The target is a KTSC domain-containing protein from cyanobacteria (Cyanophyceae). Its binding site is formed mainly by helices near the C-terminus and the loop between them, and our binder is a nanobody. Every structure and every effect on binding described here is a computational prediction rather than a measurement.

Target sequence: MWKRLNSLDKYSLDCLPIDDCREFELDPAFEEKTIALSLNFFEWQKLERETSNPTIGNALKDTIIRLNLSLTQEEWQEIANSTAIPAVRVALESEGIVAKRNGWICVDSSCIDAIAYIPSESILKIRFNSSLVYQYYRVAESTFLDFCDAPSKGRFFNQHIKDCYNYRCC

Starting nanobody: QVQLVESGGGLVQPGGSLRLSCVASGFTFSYGSTNWFRQAPGKEREFVAGVLGYPGDLYYADSVKGRFTVSRDDAKNTVYLQMNSLKPEDTGVYYCKRRYSYEPVYLWGQGTQVTVSS

Predicted starting complex, target first:
Amino acid sequence: MWKRLNSLDKYSLDCLPIDDCREFELDPAFEEKTIALSLNFFEWQKLERETSNPTIGNALKDTIIRLNLSLTQEEWQEIANSTAIPAVRVALESEGIVAKRNGWICVDSSCIDAIAYIPSESILKIRFNSSLVYQYYRVAESTFLDFCDAPSKGRFFNQHIKDCYNYRCC
Amino acid sequence: QVQLVESGGGLVQPGGSLRLSCVASGFTFSYGSTNWFRQAPGKEREFVAGVLGYPGDLYYADSVKGRFTVSRDDAKNTVYLQMNSLKPEDTGVYYCKRRYSYEPVYLWGQGTQVTVSS
């Protein structure tokens, strides 16, 4: 269970100038416990649907199921062109099938200057117009791509990013 | 060749309806977002409506809410814009914009003219 510190950013608008660095501080009463669950894929999906717990949902979005596939270069390229699954592209980037996504993507927004994503760490980076950079942790690459696609970056941030992930100012 | 082709534009009286199509060809990427924009002469392109993400959230500009509807047919690689209760202010060239890979790289169509006048 995460709580923001007492210096919690009080902004709730589509365009928030986040000017301070904050780290979530866990109250000892909310200290995390790790419990191992051995469930199959369909049981994980059922658990997510029944509980609607965002930690479970985010964990399932980041789960890596490893398959050893032997495909031709042409078949790998067809997969790269045919799927919206971001984790497939991260793998194909590391193997040189597609170009690595680099750097910041500048956006036209009243609050947000640019966004970036670090696939290997599942970190979404947002540079606000204040020039401050925030890192949001455990963000699925599909969420980053949806952010890129959004017609309003501020609206998307407020609906899908703000208060949904742990973060730090850089 | 990777491309987007808009169609379905035309001349219509105020209060009329048109259905625009955005057909993608040369790629099979089904999960990218598709957004409709329009541009009146001498003005900048403005967002109209779109389908975002998976399974697909619908977004509309305030000026078209309740009048326009976006839908998609993944089997035909096509996104539709149903425009009802058209007004002269809706006049312009309508473009679709789509991500055609898992990179944030986009295609634009060539546009289709919509003219609303009596």

Residues are numbered sequentially along each chain, not by an antibody scheme. In the starting complex, much of the binder converges on target Asp149. Ser33 of CDR1 and Tyr106 of CDR3 hydrogen-bond to it, Asn35 bonds to its backbone, and Arg99 forms a salt bridge with it. In CDR2, Leu52 rests against target Asp146, Asp149, Ala150 and Phe156, while Tyr59 lies against target Arg155. Framework residue Phe47 covers target Pro151.

Each candidate is made from the best design so far, called the reference, and is compared with it. All edits are to the binder.

The first candidate, P55S+Y100T+E103Q, is predicted to be favorable for binding. Pro55 has no stable target contact, whereas Ser55 hydrogen-bonds to target Asp146 through both backbone and side chain. The binder repositions, and its Gly53 and Tyr54 backbones also bond to Asp146, although Ser33, Arg99 and Pro104 give up some contact. Positions 100 and 103 only graze the target before and after. Serine has the backbone NH that proline lacks, so it plausibly helps the loop cradle the carboxylate, but no edit is tested alone. All three enter the new reference.

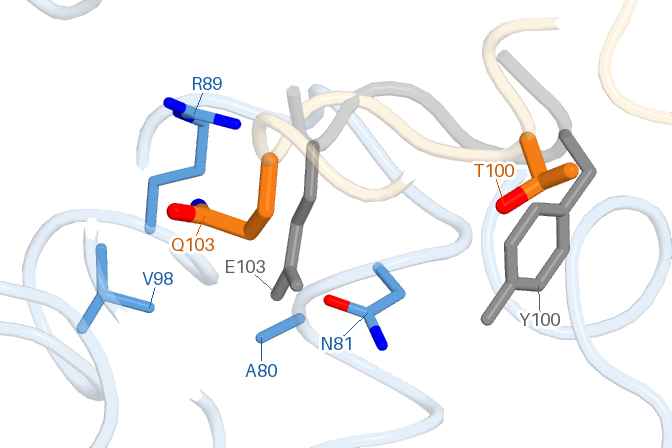
E103Q and Y100T near target Ala80, Asn81, Arg89 and Val98, with the old binder laid onto the new pose, old side chains gray, new ones orange and target residues blue. These views use one predicted model apiece and draw its polar contacts as dashes; the description keeps to bonds found in a majority of the models.

If we introduce Y102W, what we see is steady predicted binding. In the reference, Tyr102 of CDR3 makes a backbone hydrogen bond with target Asn81 and lies against Ser82, Thr83, Ala84 and Leu145. Tryptophan keeps much of that packing, bonds to the backbone of target Thr83 and reaches Glu141 and Ser142. The exchange appears to be even, and the reference keeps tyrosine.

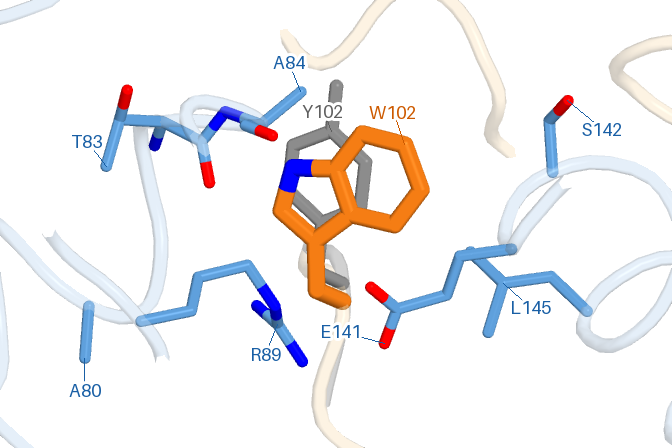
Y102W among target Thr83, Ala84, Glu141, Ser142 and Leu145.

Under Y59S, the modelled interface becomes weaker. The ring of Tyr59 spans target Pro151, Ser152 and Arg155, but serine reaches only Pro151. As the binder shifts, its Asp57 stops packing against target His160 and its Leu58 backbone loses a hydrogen bond to target Arg155. The large side chain may therefore support this whole stretch of CDR2. We retain Tyr59.

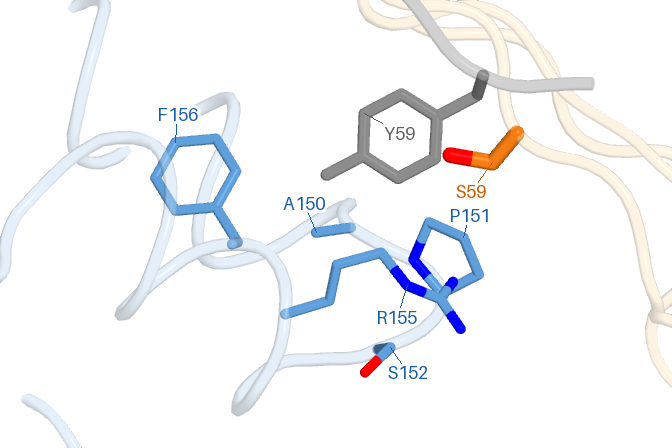
Y59S beside target Pro151, Ser152 and Arg155.

In simulations of the complex, S33Y+Y54V+S101L is predicted to bind far less favorably than the reference. The candidate cannot be placed reliably, so we know only the old contacts: Ser33 bonds to target Asp149, Tyr54 lies against target Ser142 and Asp146, and Ser101 touches target Asn81. A bulky ring at position 33 could crowd Asp149, though any of the edits may contribute. None is kept.

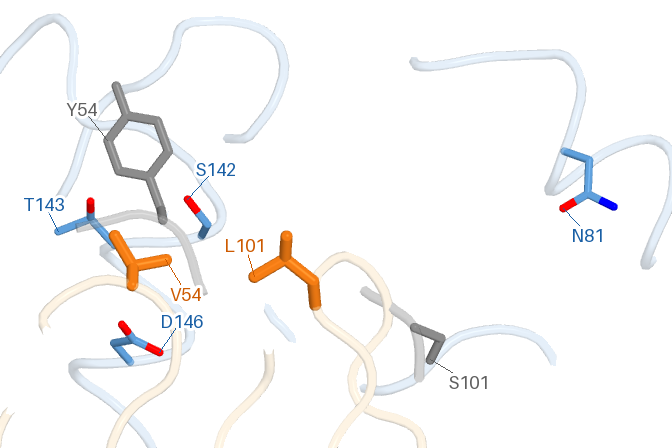
Y54V and S101L with target Asn81, Ser142, Thr143 and Asp146.

D57I+L58F+V105Q is predicted to be strongly unfavorable for binding. Ile57 still touches target His160, but a hydrocarbon side chain cannot replace the hydrogen bond made by aspartate. Position 58 loses its backbone bond to target Arg155, and Gln105 in CDR3 only brushes target Gln77 and Asn81. The lost CDR2 bonds are a likely cause, although the edits are not separated. The reference stands.

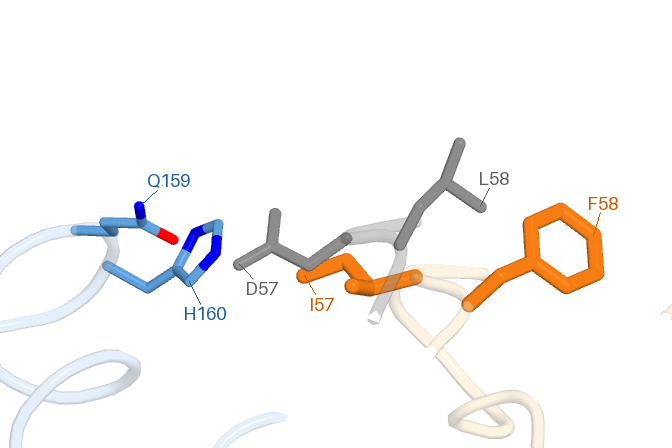
D57I and L58F near target Gln159 and His160.

If we introduce G53I+Y54I+S101R, the prediction is much looser binding. No dependable arrangement of the complex emerges. In the reference, the backbones of Gly53 and Tyr54 both bond to target Asp146, and Ser101 sits against target Asn81. Branched side chains might distort the CDR2 turn, or arginine might be too large for its place in CDR3. We discard the candidate.

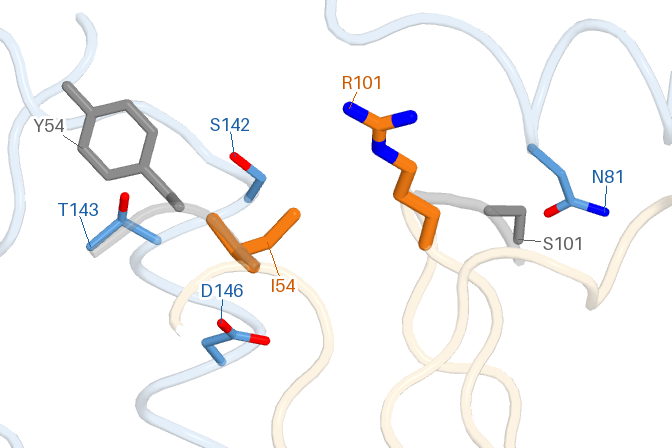
Y54I and S101R with target Asn81, Ser142, Thr143 and Asp146.

Under L58P, the interface is expected to become much weaker, and the binder's position is left uncertain. Leu58 meets target Arg155 through a backbone hydrogen bond. Proline removes the backbone NH and restricts the chain's angles, so it probably disturbs the geometry behind that bond. Notice that a side-chain edit can matter even where the contact belongs to the backbone. Leucine stays.

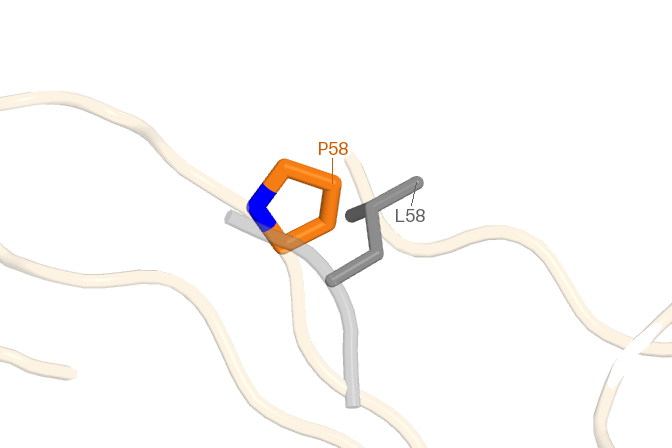
L58P, with no target residue close enough to be drawn.

In simulations, the Y102E variant is predicted to bind more favorably than the reference. The contacts do not explain this gain. Tyrosine's backbone bond to target Asn81 and its packing on Ser82 through Ala84 disappear, as does the contact of binder Ser101 with Asn81. Glutamate only skims target Glu141 and Leu145 in a shifted pose. We can infer that aromatic packing here is dispensable, and Glu102 is carried forward.

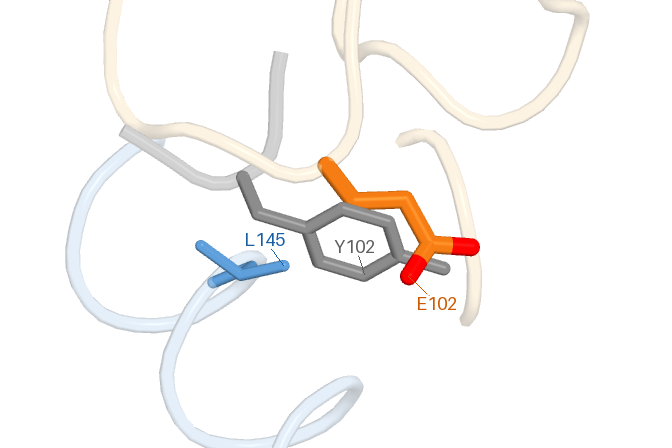
Y102E near target Leu145, with the old binder laid onto the new pose.

D57G is computed to be highly unfavorable for binding. Asp57 both hydrogen-bonds to target His160 and rests against it, while glycine makes no lasting contact and the binder moves. The earlier candidate containing Ile57 also loses this bond, which suggests that the polar pairing matters. Glycine may loosen the loop as well. The reference keeps Asp57.

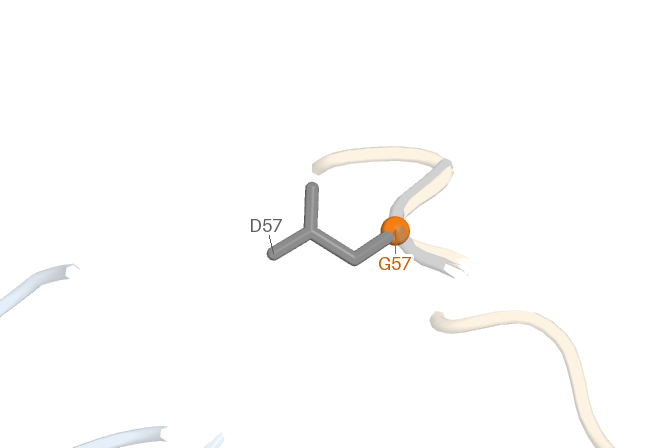
D57G, with the old binder laid onto the new pose and no target residue near enough to draw.

With L52Y+Y54N+S55N, we see much looser predicted binding. There is no trustworthy model of the new contacts. In the reference, Leu52 fits against target Asp146, Asp149, Ala150 and Phe156, Tyr54 covers target Ser142 and Leu145, and Ser55 bonds to target Asp146. Tyrosine may overfill the leucine's space, and the asparagines may upset the hold on Asp146, but we cannot apportion the loss. These edits are dropped.

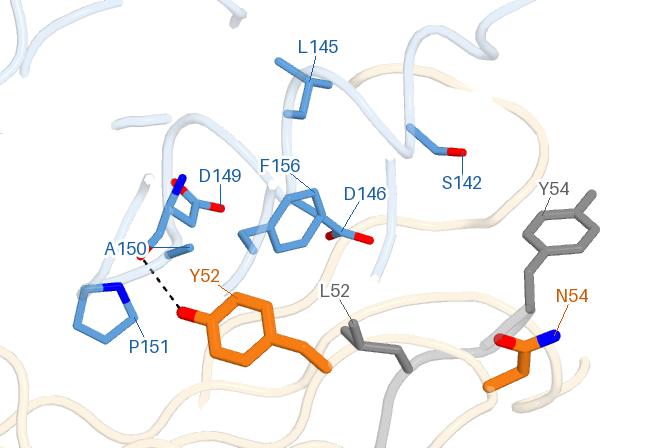
L52Y and Y54N with target Ser142, Leu145, Asp146, Asp149 and Phe156.

Under Y59S+P104V+Y106N, the computed interface becomes far weaker. Ser59 again touches only target Pro151, and Val104, like proline in the reference, hardly meets the target. Asn106 loses tyrosine's hydrogen bond and packing with target Asp149, and binder Arg99 also stops packing there. Y59S is already unfavorable alone in an earlier reference, so the thinner contact around Asp149 plausibly adds to that cost. The reference is unchanged.

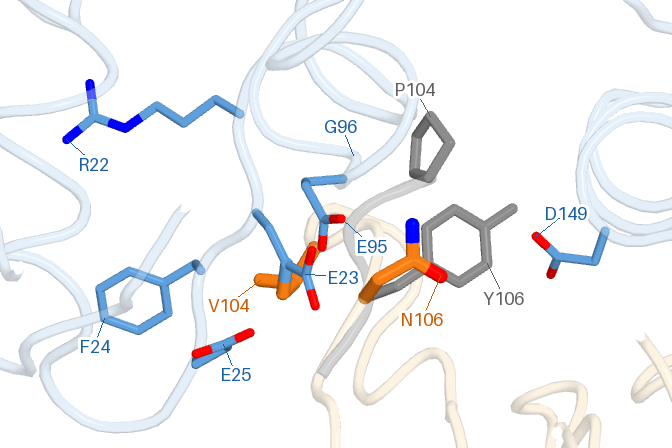
P104V and Y106N with target Glu23, Glu25 and Asp149, the old binder laid onto the new pose.

In the simulated complex, L58V+Y59L+Y106N is computed to bind far less favorably than the reference. It has no reliable placement on the target. The edits remove the rings that cover target Pro151 and Asp149, and put a branched valine where the binder backbone bonds to target Arg155. The result is consistent with both tyrosines being important, without isolating either, and we set the candidate aside.

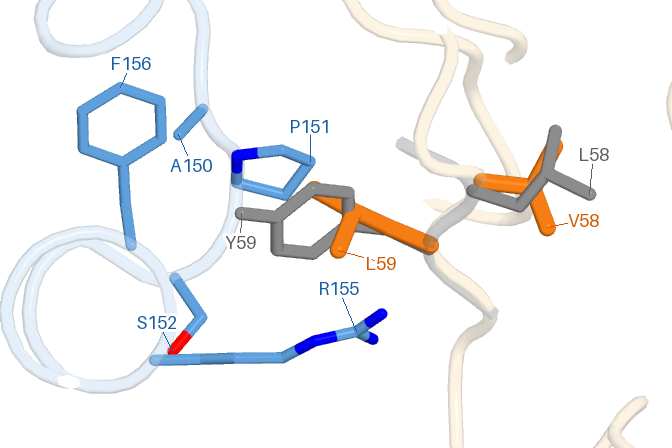
Y59L and L58V near target Pro151, Ser152 and Arg155, with the variant laid onto the earlier design's pose.

P104L is predicted to be favorable for binding. In the reference, Pro104 of CDR3 makes only glancing contact with target Glu25 and Leu145. With leucine, the pose adjusts and the side chain settles against target Ile105 and Cys148. Both offer nonpolar surface, so the longer aliphatic side chain probably helps by burying it. This candidate becomes the reference.

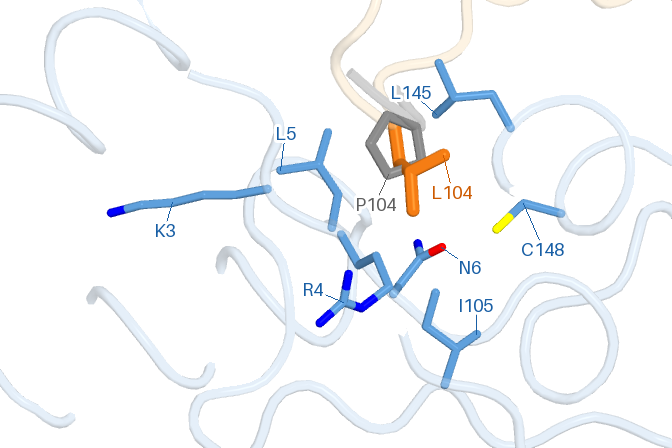
P104L with target Ile105, Leu145 and Cys148, the old binder laid onto the new pose.

If we introduce V105F, predicted binding holds about steady. Val105 scarcely reaches target Gln77, whereas phenylalanine lies against target Ala80, Asn81 and Val98. In the shifted pose, binder Lys97 also gains a salt bridge with target Glu25. Why these additions bring no benefit is unclear, and they remind us that more contact need not mean a better design. Valine remains.

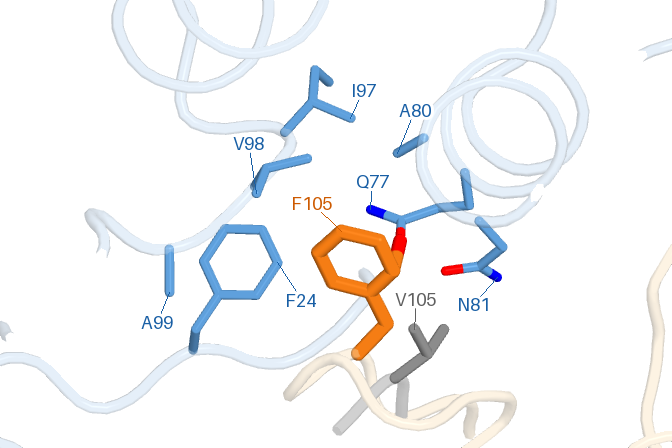
V105F among target Gln77, Ala80, Asn81 and Val98.

Under R99Y, the modelled interface becomes much weaker. No credible bound arrangement is found. Arg99 lies along target Leu145 and pairs its positive charge with target Asp149. Tyrosine is neutral and more rigid, so the loss probably reflects the missing salt bridge, perhaps together with a poor fit for the ring. We keep arginine.

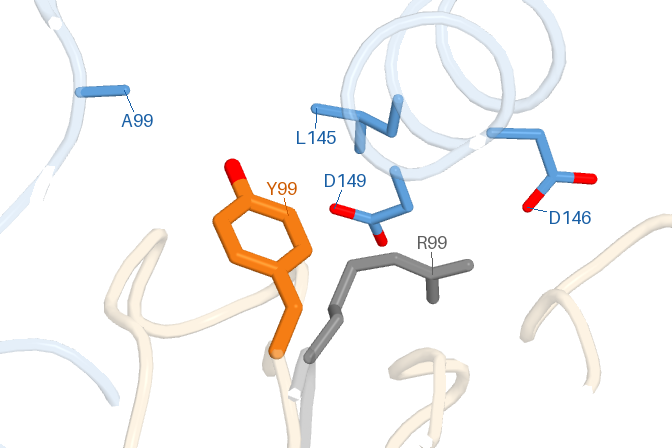
R99Y near target Leu145, Asp146 and Asp149.

In simulations, the Y106W variant is predicted to bind less favorably than the reference. Tryptophan still lies against target Asp149, but it hydrogen-bonds to target Glu23 instead. The binder shifts, losing the bond from its Ser33 backbone to Asp149, the bond from its Asn35 to the Asp149 backbone, and the packing of its Arg99 on target Leu145. Tyrosine's size and hydroxyl seem better suited to this network, and it stays.

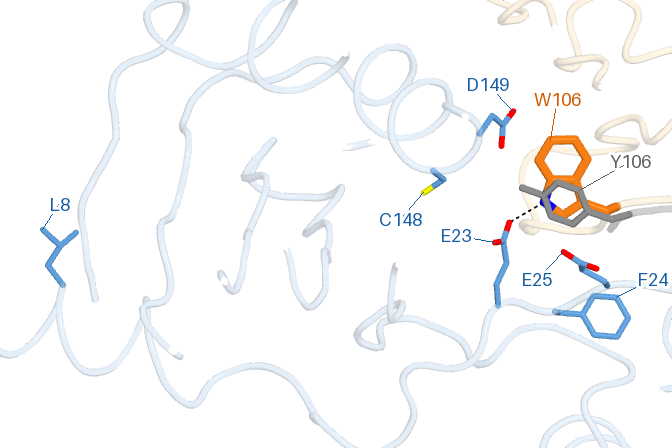
Y106W with target Glu23, Cys148 and Asp149.

N35I is predicted to be roughly neutral for binding. Asn35 in CDR1 hydrogen-bonds to the backbone of target Asp149, while isoleucine, in an altered pose, leans on target Pro151. The nonpolar contact apparently makes up for the polar one, and the reference retains asparagine.

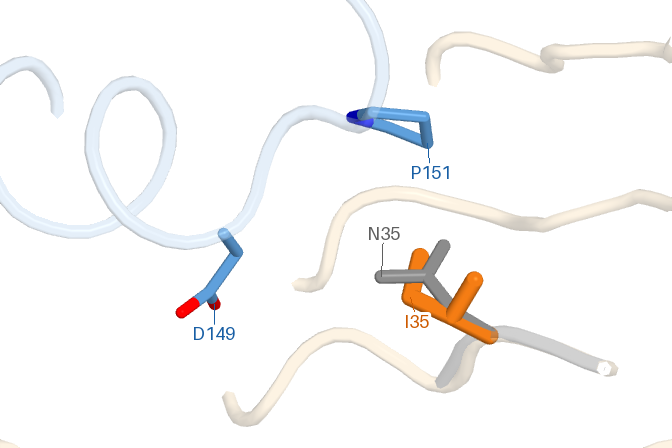
N35I beside target Asp149 and Pro151, with the old binder laid onto the new pose.

The best design overall carries P55S+Y100T+Y102E+E103Q+P104L. It is predicted to bind far more favorably than the starting nanobody, and its interface is modelled with confidence.

Final nanobody: QVQLVESGGGLVQPGGSLRLSCVASGFTFSYGSTNWFRQAPGKEREFVAGVLGYSGDLYYADSVKGRFTVSRDDAKNTVYLQMNSLKPEDTGVYYCKRRTSEQLVYLWGQGTQVTVSS

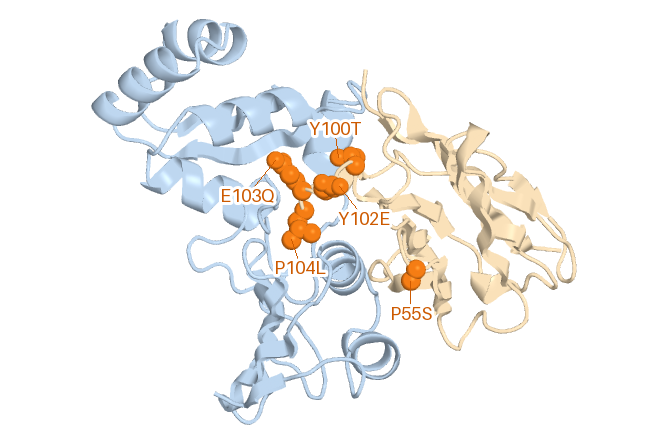
The whole final complex, with the target pale blue, the binder pale orange and the side chains that differ from the start shown as orange spheres.

The predictions favor a binder organized around two target aspartates. For Asp149, they favor a positive arginine at binder position 99 and a tyrosine at 106, alongside the small, polar Ser33. For Asp146, they favor a CDR2 turn that offers backbone hydrogen bonds from Gly53, Tyr54 and Ser55, with Leu52 packed next to it. The evidence for positions 33 and 52 through 55 comes only from combined edits.

Around this core, the preferred binder has a hydrogen-bonding aspartate at 57 for target His160, a backbone at 58 able to bond to target Arg155, and an aromatic ring at 59 across target Pro151, Ser152 and Arg155. A nonpolar leucine at 104 suits target Ile105 and Cys148. Glutamate is favored over tyrosine at 102 for reasons the contacts leave open, while positions 35 and 105 tolerate the hydrophobic replacements tried singly.

The edits to avoid, by these predictions, are glycine at 57, proline at 58, a small serine at 59, and bulky rings that replace the charge of Arg99 or the hydroxyl of Tyr106 around target Asp149.